An aspartate on a loop of the antibiotic biosynthesis monooxygenase from Staphylococcus warneri sits where the two chains of this antibody Fv meet, and both reach for it. Nearby lie a small hydrophobic patch and a helix with several polar side chains. All structures and outcomes here are computed, and none has been measured.

Target: MEDKRLFYNQPGVVIKMKAKEGRGQELFDLCLKAKHLEELGIDDPTDWVLCRSDEDNDVLLAFEFFRSDEAKDNHYSKPSTEDETNEIMELLADIPQRIDTHIVYSSETEK

Starting Fv: VH: QVQLVQSGAEVKKPGASVKVSCKAFGYTFTQNFMHWVRQAPGQGLEWVGWIYISNDHKNYAQKFQGRVTMTRDTSISTAYMELSRLRSDDTAVYYCARQEVLQIEEQIWGQGTMVTVSS VL: DIQMTQSPSSVSASVGDRVTIACRASESIDSNLNWYQQRPGKAPQLLIYAASRLVSGVPSRFSGSGSGTDFTLTINSLQPEDFATYYCQQSLESPRTFGGGTKLEIK

Numbering runs sequentially along each chain. Binder residues carry VH or VL, and unprefixed residues belong to the target.

The aspartate, D94, forms a salt bridge with VL R96 and hydrogen bonds with VL S94 and VH W50. VH F33, VH Y52, VH V101 and VH L102 cover the patch formed by I15, Y76, M89, I95 and P96. Each trial makes its swaps on the best design so far, the parent, and is compared with it.

## Trial 1: VH T30I/Y52A

VH T30 hydrogen-bonds to E82, and VH Y52 lies against T85 and M89 on the helix. Predicted affinity falls. The variant cannot be placed reliably on the target. Losing either the hydroxyl or the aromatic ring could be responsible, and the paired swaps cannot tell us which.

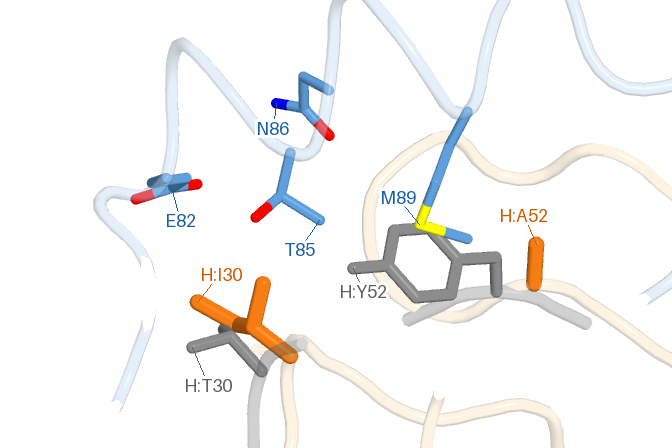
VH Y52A and VH T30I near E82, T85, N86 and M89, with old side chains gray, new ones orange and target residues blue. Throughout, dashed lines are the polar contacts of just the one model drawn; the description keeps to bonds found in a majority of the models.

## Trial 2: VH I104V

VH I104 rests against R98, and valine shortens it by one carbon. Predicted binding is essentially unchanged, so the parent stays. The valine makes no lasting contact with the target, which suggests that the isoleucine's contact is worth little.

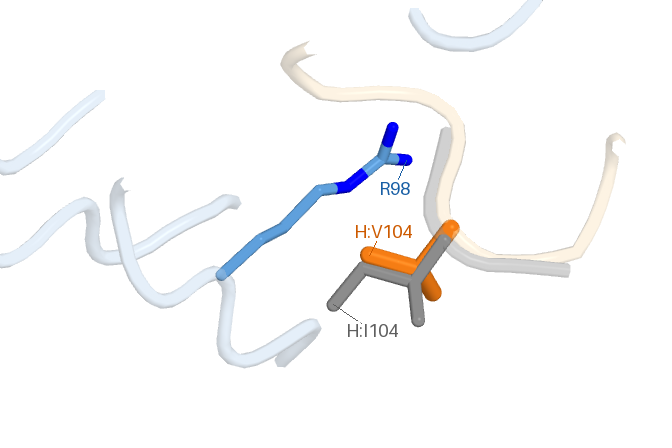
VH I104V beside target R98.

## Trial 3: VH T30R/Q103S

These swaps replace VH T30, the partner of E82, and VH Q103, which leans on Y76. Predicted affinity holds level, and neither is kept. The arginine forms a salt bridge with E82, while the serine leaves Y76 and only grazes R98. Hydrogen bonds appear from VH Q31 to T85 and from VH S54 to E82, but VH Q99 leaves I95. New polar contacts may simply offset lost packing.

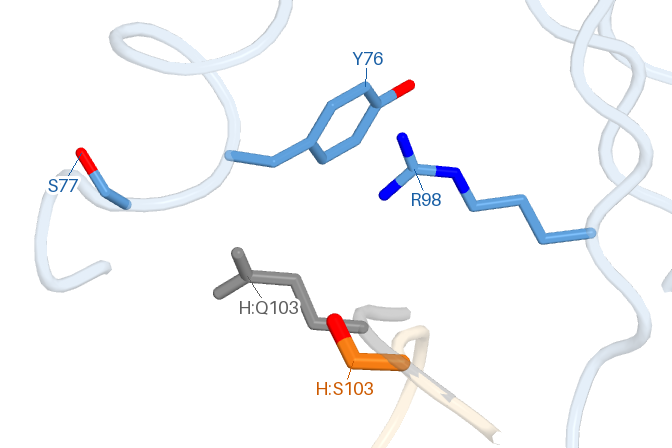
VH Q103S with target Y76, S77 and R98.

## Trial 4: VH Y52K

This time VH Y52, over T85 and M89, is swapped alone. The result is a large predicted loss. No dependable binding geometry emerges, but a flexible, charged lysine is probably a poor substitute for a flat ring against methionine.

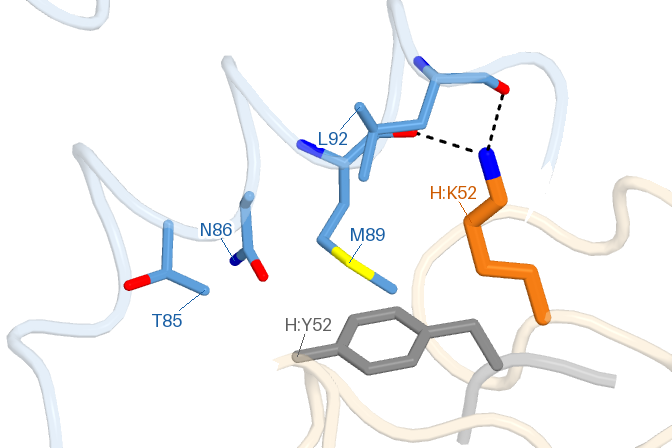
VH Y52K with target T85, N86, M89 and L92.

## Trial 5: VH H35W and VL L92Q

VH H35 only brushes I95, and VL L92 hydrogen-bonds to Q97 through its own backbone. Predicted binding is weaker. Both contacts survive the swaps, but VH Q99 loses I95 and VH L102 loses P96, which VH F33 now touches. The bulky tryptophan may be displacing its neighbours, although its effect is not isolated.

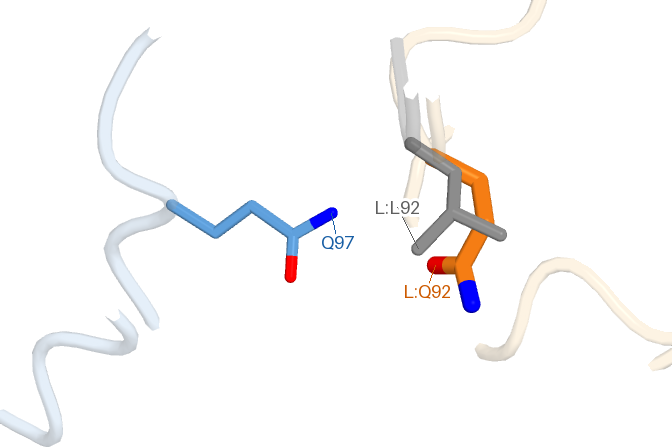
VL L92Q beside target Q97.

## Trial 6: VH Y52R/Q103R

Arginines replace VH Y52, on T85 and M89, and VH Q103, on Y76. Predicted affinity falls sharply. The complex is too uncertain to read contacts from. Given trial 4, a positive charge beside M89 is the likelier cause, though the second arginine may contribute.

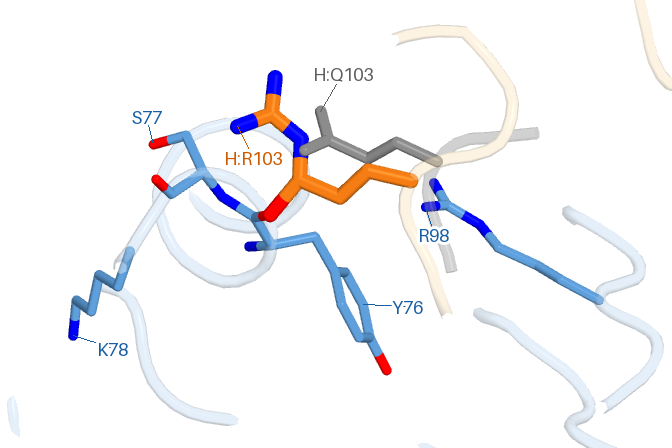
VH Q103R with target Y76, S77, K78 and R98.

## Trial 7: VL L92I/S94W

VL L92 makes its backbone bond to Q97, while VL S94 holds D94 with both backbone and hydroxyl. The pair brings a large predicted loss, and the Fv has no well-defined position. Tryptophan lacks the serine's hydroxyl and may crowd the aspartate, but the branched isoleucine cannot be excluded as a cause.

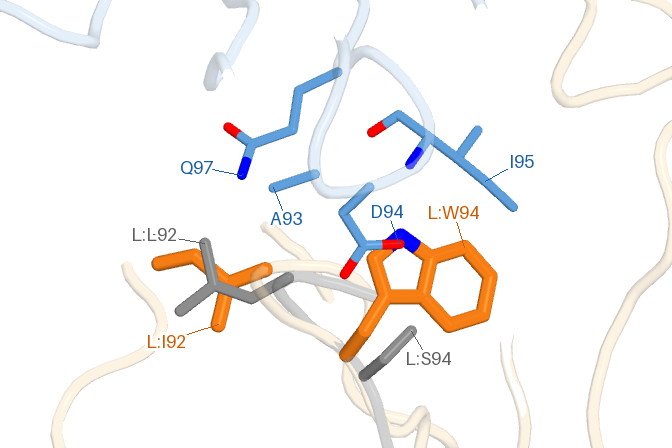
VL S94W and VL L92I, laid onto the parent's pose, with target A93, D94, I95 and Q97.

## Trial 8: VL R53H/S94K

VL R53 lies against D100 and bonds to its backbone, and VL S94 bonds to D94. Predicted binding is much weaker, with no trustworthy structure to inspect. Lysine beside aspartate looks attractive on paper, but VL R96 already supplies that charge, and a long side chain probably cannot reproduce the serine's close hydrogen bond. Removing VL R53 may cost something too.

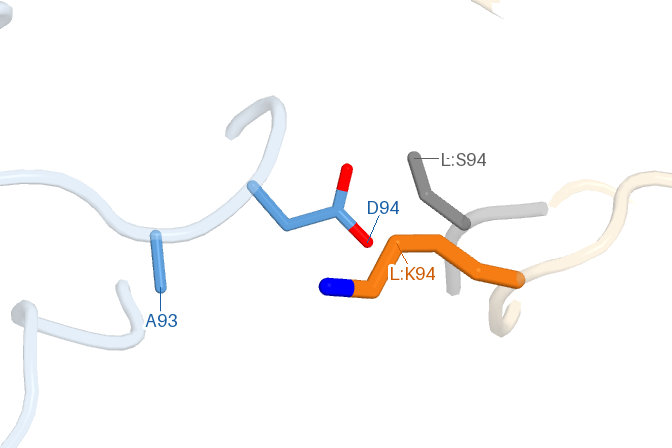
VL S94K with target A93 and D94.

## Trial 9: VH N55F/V101M

VH N55 sits at the fringe of N86, M89 and E90, and VH V101 contacts M89 and P96. There is no clear predicted gain or loss, so the parent stands. The phenylalanine settles against N86 and E90, and the methionine keeps the valine's partners. A ring laid on such polar residues presumably earns little.

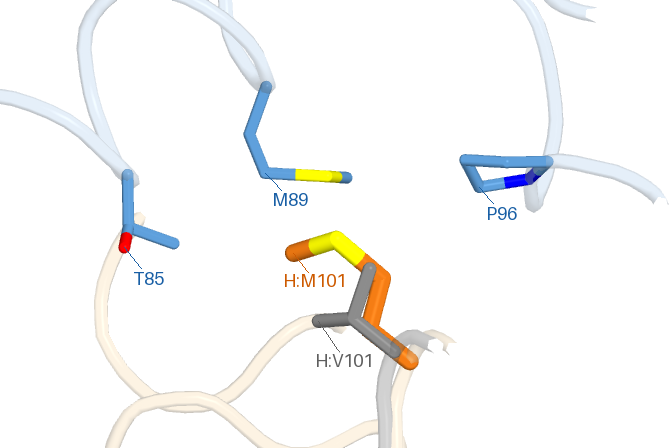
VH V101M with target T85, M89 and P96.

## Trial 10: VH L102D/Q103D

VH L102 nestles among I15, Y76 and P96, with its backbone bonded to R98, and VH Q103 also touches Y76. Predicted affinity falls steeply. The new contacts cannot be assigned, but pressing carboxylates onto a hydrophobic surface would strip them of water with little in return.

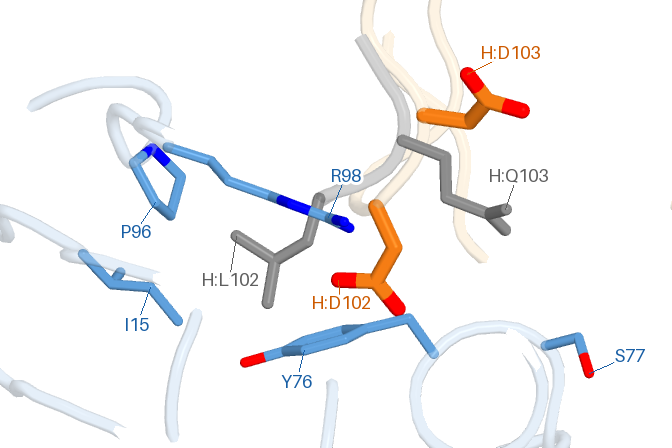
VH L102D/Q103D with target I15, Y76, S77, P96 and R98.

## Trial 11: VH F33M/L102V

VH F33 covers M89 and I95, while VH L102 reaches I15, Y76 and P96. Together the swaps give a large predicted loss and leave the docking uncertain. Both replacements are hydrophobic, so shape and reach seem to matter at one or both positions.

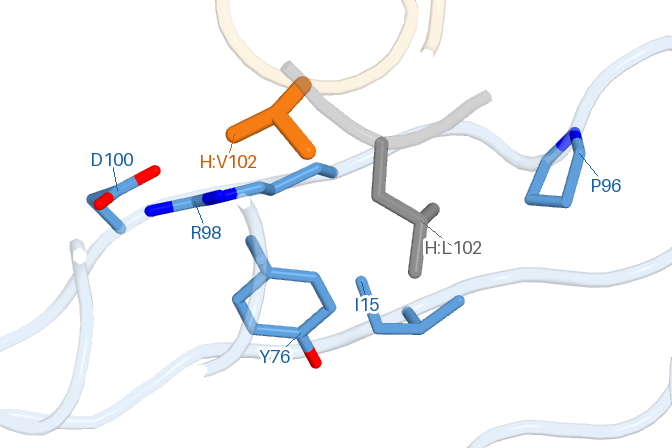
VH L102V with target I15, Y76, P96, R98 and D100.

## Trial 12: VH H57N

VH H57 hydrogen-bonds to the backbone of target L92, just past the helix. This single swap gives a large predicted gain and becomes the parent. Asparagine keeps that bond and adds others to K20 and the backbone of M89. Around it, VH F33 picks up P96, VH W50 meets A93 and VH Y52 bonds to N86. A compact amide that both donates and accepts hydrogen bonds probably suits the exposed carbonyls at the helix end and the nearby lysine.

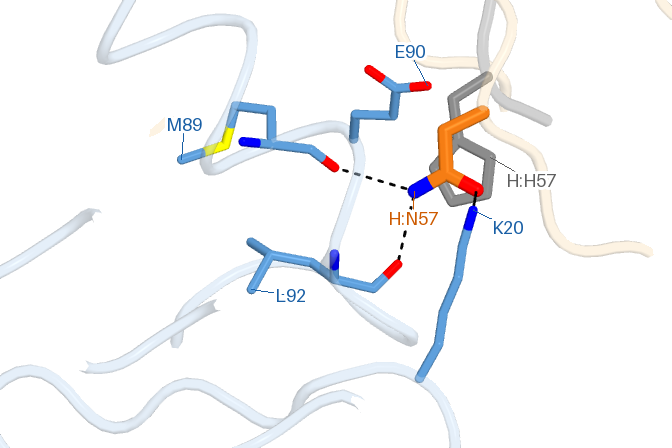
VH H57N with target K20, M89, E90 and L92.

## Trial 13: VH S54G/N55S

In the new parent, VH S54 hydrogen-bonds to N86, while VH N55 bonds to the N86 backbone and touches E90. Predicted affinity rises, and both swaps are carried forward. The glycine scarcely reaches N86, but VH S55 hydrogen-bonds to E90, which VH N57 now also contacts. VH W50 gives up A93, and VH V101 gives up P96. Smaller residues may let this loop sit better against E90, though neither swap can be credited alone.

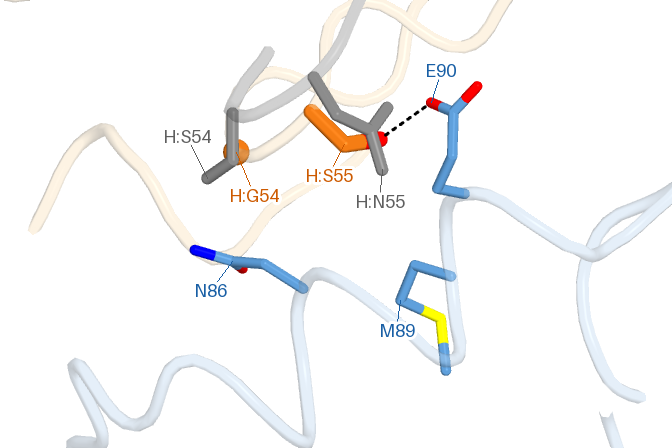
VH S54G/N55S with target N86, M89 and E90.

## Trial 14: VH F29S/I104P

Neither VH F29 nor VH I104 has a persistent target contact in this parent. Predicted binding is stronger, and the variant takes over as parent. The serine still stays clear of the target, the proline just skims R98, and VH Q31 now rests on T85. These contacts hardly explain the result, so an effect on loop shape is only a guess.

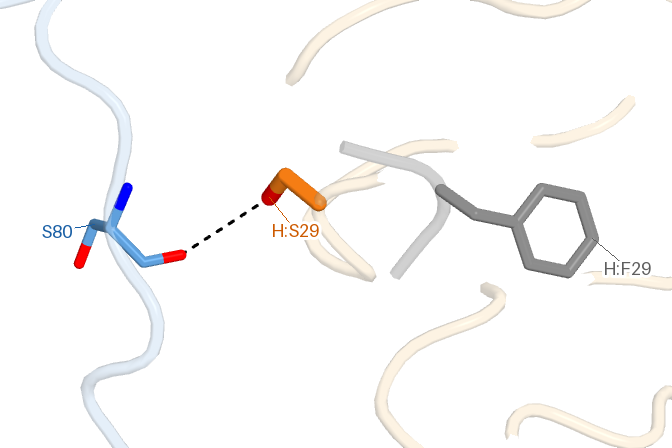
VH F29S with target S80.

## Trial 15: VH Y52R and VL S94K

VH Y52 now lies on N86 and M89 and hydrogen-bonds to N86, while VL S94 still holds D94. The predicted loss is large. Arginine keeps the N86 bond and the M89 contact, but lysine abandons D94 for the backbone of A93. VH F33 also loses M89 and P96, and VH N57 loses K20. Both swaps probably hurt, with the disturbance spreading to their neighbours.

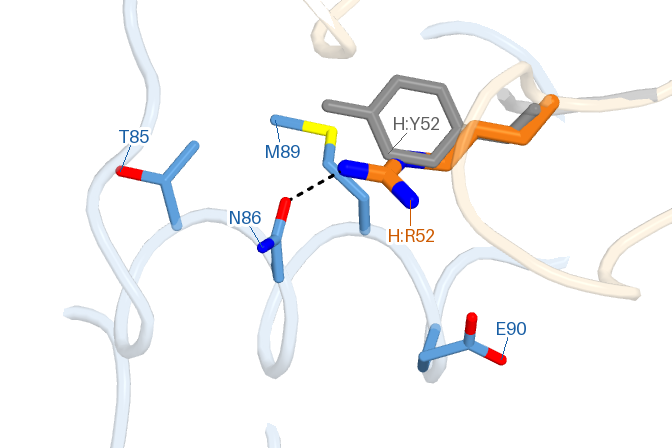
VH Y52R with target T85, N86, M89 and E90.

## Trial 16: VH S29R and VL S94Y

VH S29 has no regular partner, whereas VL S94 is bonded to D94. Predicted affinity falls. The arginine reaches P79, and the tyrosine lies over D94 and I95 without the serine's hydrogen bonds. VH W50 loses its bond to D94 as well. Added packing apparently does not repay the loss of the aspartate's polar partners.

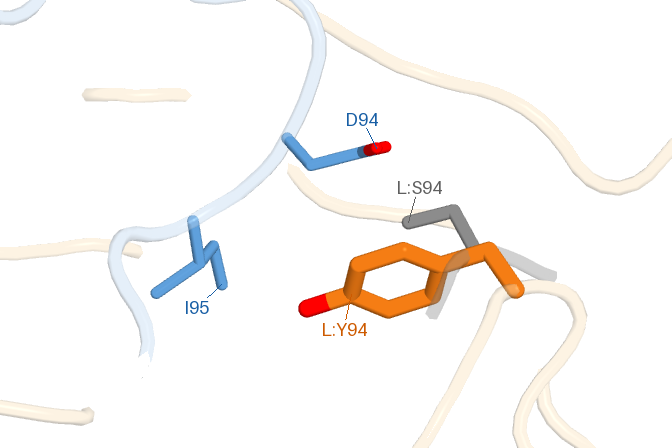
VL S94Y with target D94 and I95.

## Trial 17: VH L102F and VL L92E

VH L102 sits among I15, Y76 and P96 with a backbone bond to R98, and VL L92 has one to Q97. Predicted binding is about the same, and the parent is retained. Phenylalanine keeps the leucine's contacts and adds M89, while glutamate adds a side-chain bond to Q97. VH Q99 gains I95, but VH Q103 loses a bond to the Y76 backbone. The patch seems to have room for a ring, without an evident net benefit in this pairing.

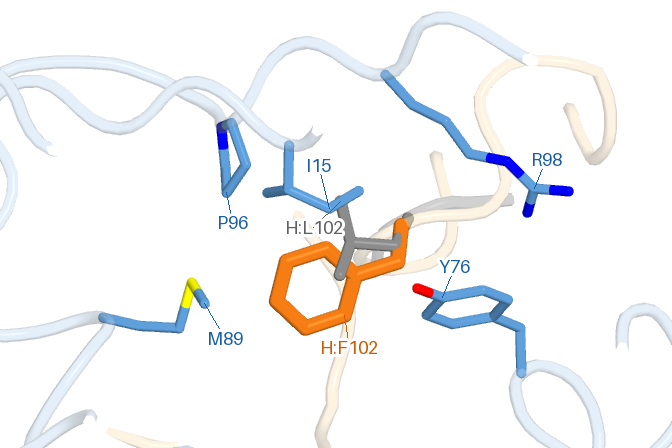
VH L102F with target I15, Y76, M89, P96 and R98.

## What the target wants

The best design is the variant from trial 14, carrying VH F29S/S54G/N55S/H57N/I104P with VL unchanged. Its predicted binding is much stronger than that of the starting Fv, and its interface is modelled with confidence.

Final Fv: VH: QVQLVQSGAEVKKPGASVKVSCKAFGYTSTQNFMHWVRQAPGQGLEWVGWIYIGSDNKNYAQKFQGRVTMTRDTSISTAYMELSRLRSDDTAVYYCARQEVLQPEEQIWGQGTMVTVSS VL: DIQMTQSPSSVSASVGDRVTIACRASESIDSNLNWYQQRPGKAPQLLIYAASRLVSGVPSRFSGSGSGTDFTLTINSLQPEDFATYYCQQSLESPRTFGGGTKLEIK

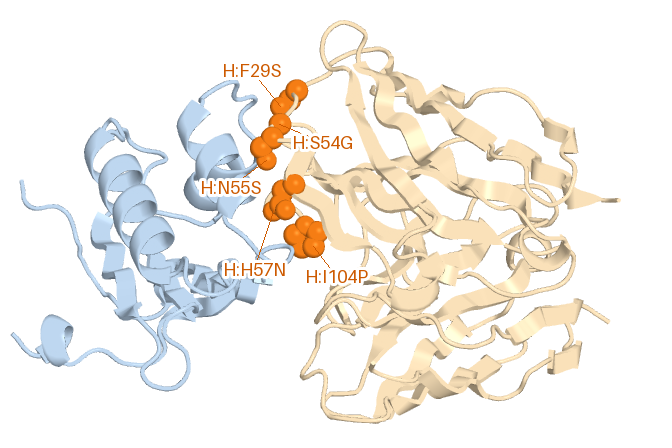
The whole final complex, with the target pale blue, the binder pale orange and side chains that differ from the start as orange spheres.

The predictions favor close polar partners around D94: serine at VL 94, alongside VL R96 and VH W50, which are never varied here. On the hydrophobic patch they favor keeping VH F33 and VH Y52 over M89, with leucine at VH 102, where phenylalanine also appears tolerated. At the helix end they favor asparagine at VH 57, the only predicted gain traced to a single swap, supported by the small pair VH G54 and VH S55. VH S29 and VH P104 are favored together, for unclear reasons.

The predictions argue against a positive charge at VH 52 and, on the evidence of paired swaps, against long or bulky residues at VL 94 and short or acidic ones at VH 102. Extra contacts at the rim bring little predicted benefit, especially when they come at the expense of the hydrogen bonds to D94 or the packing over M89.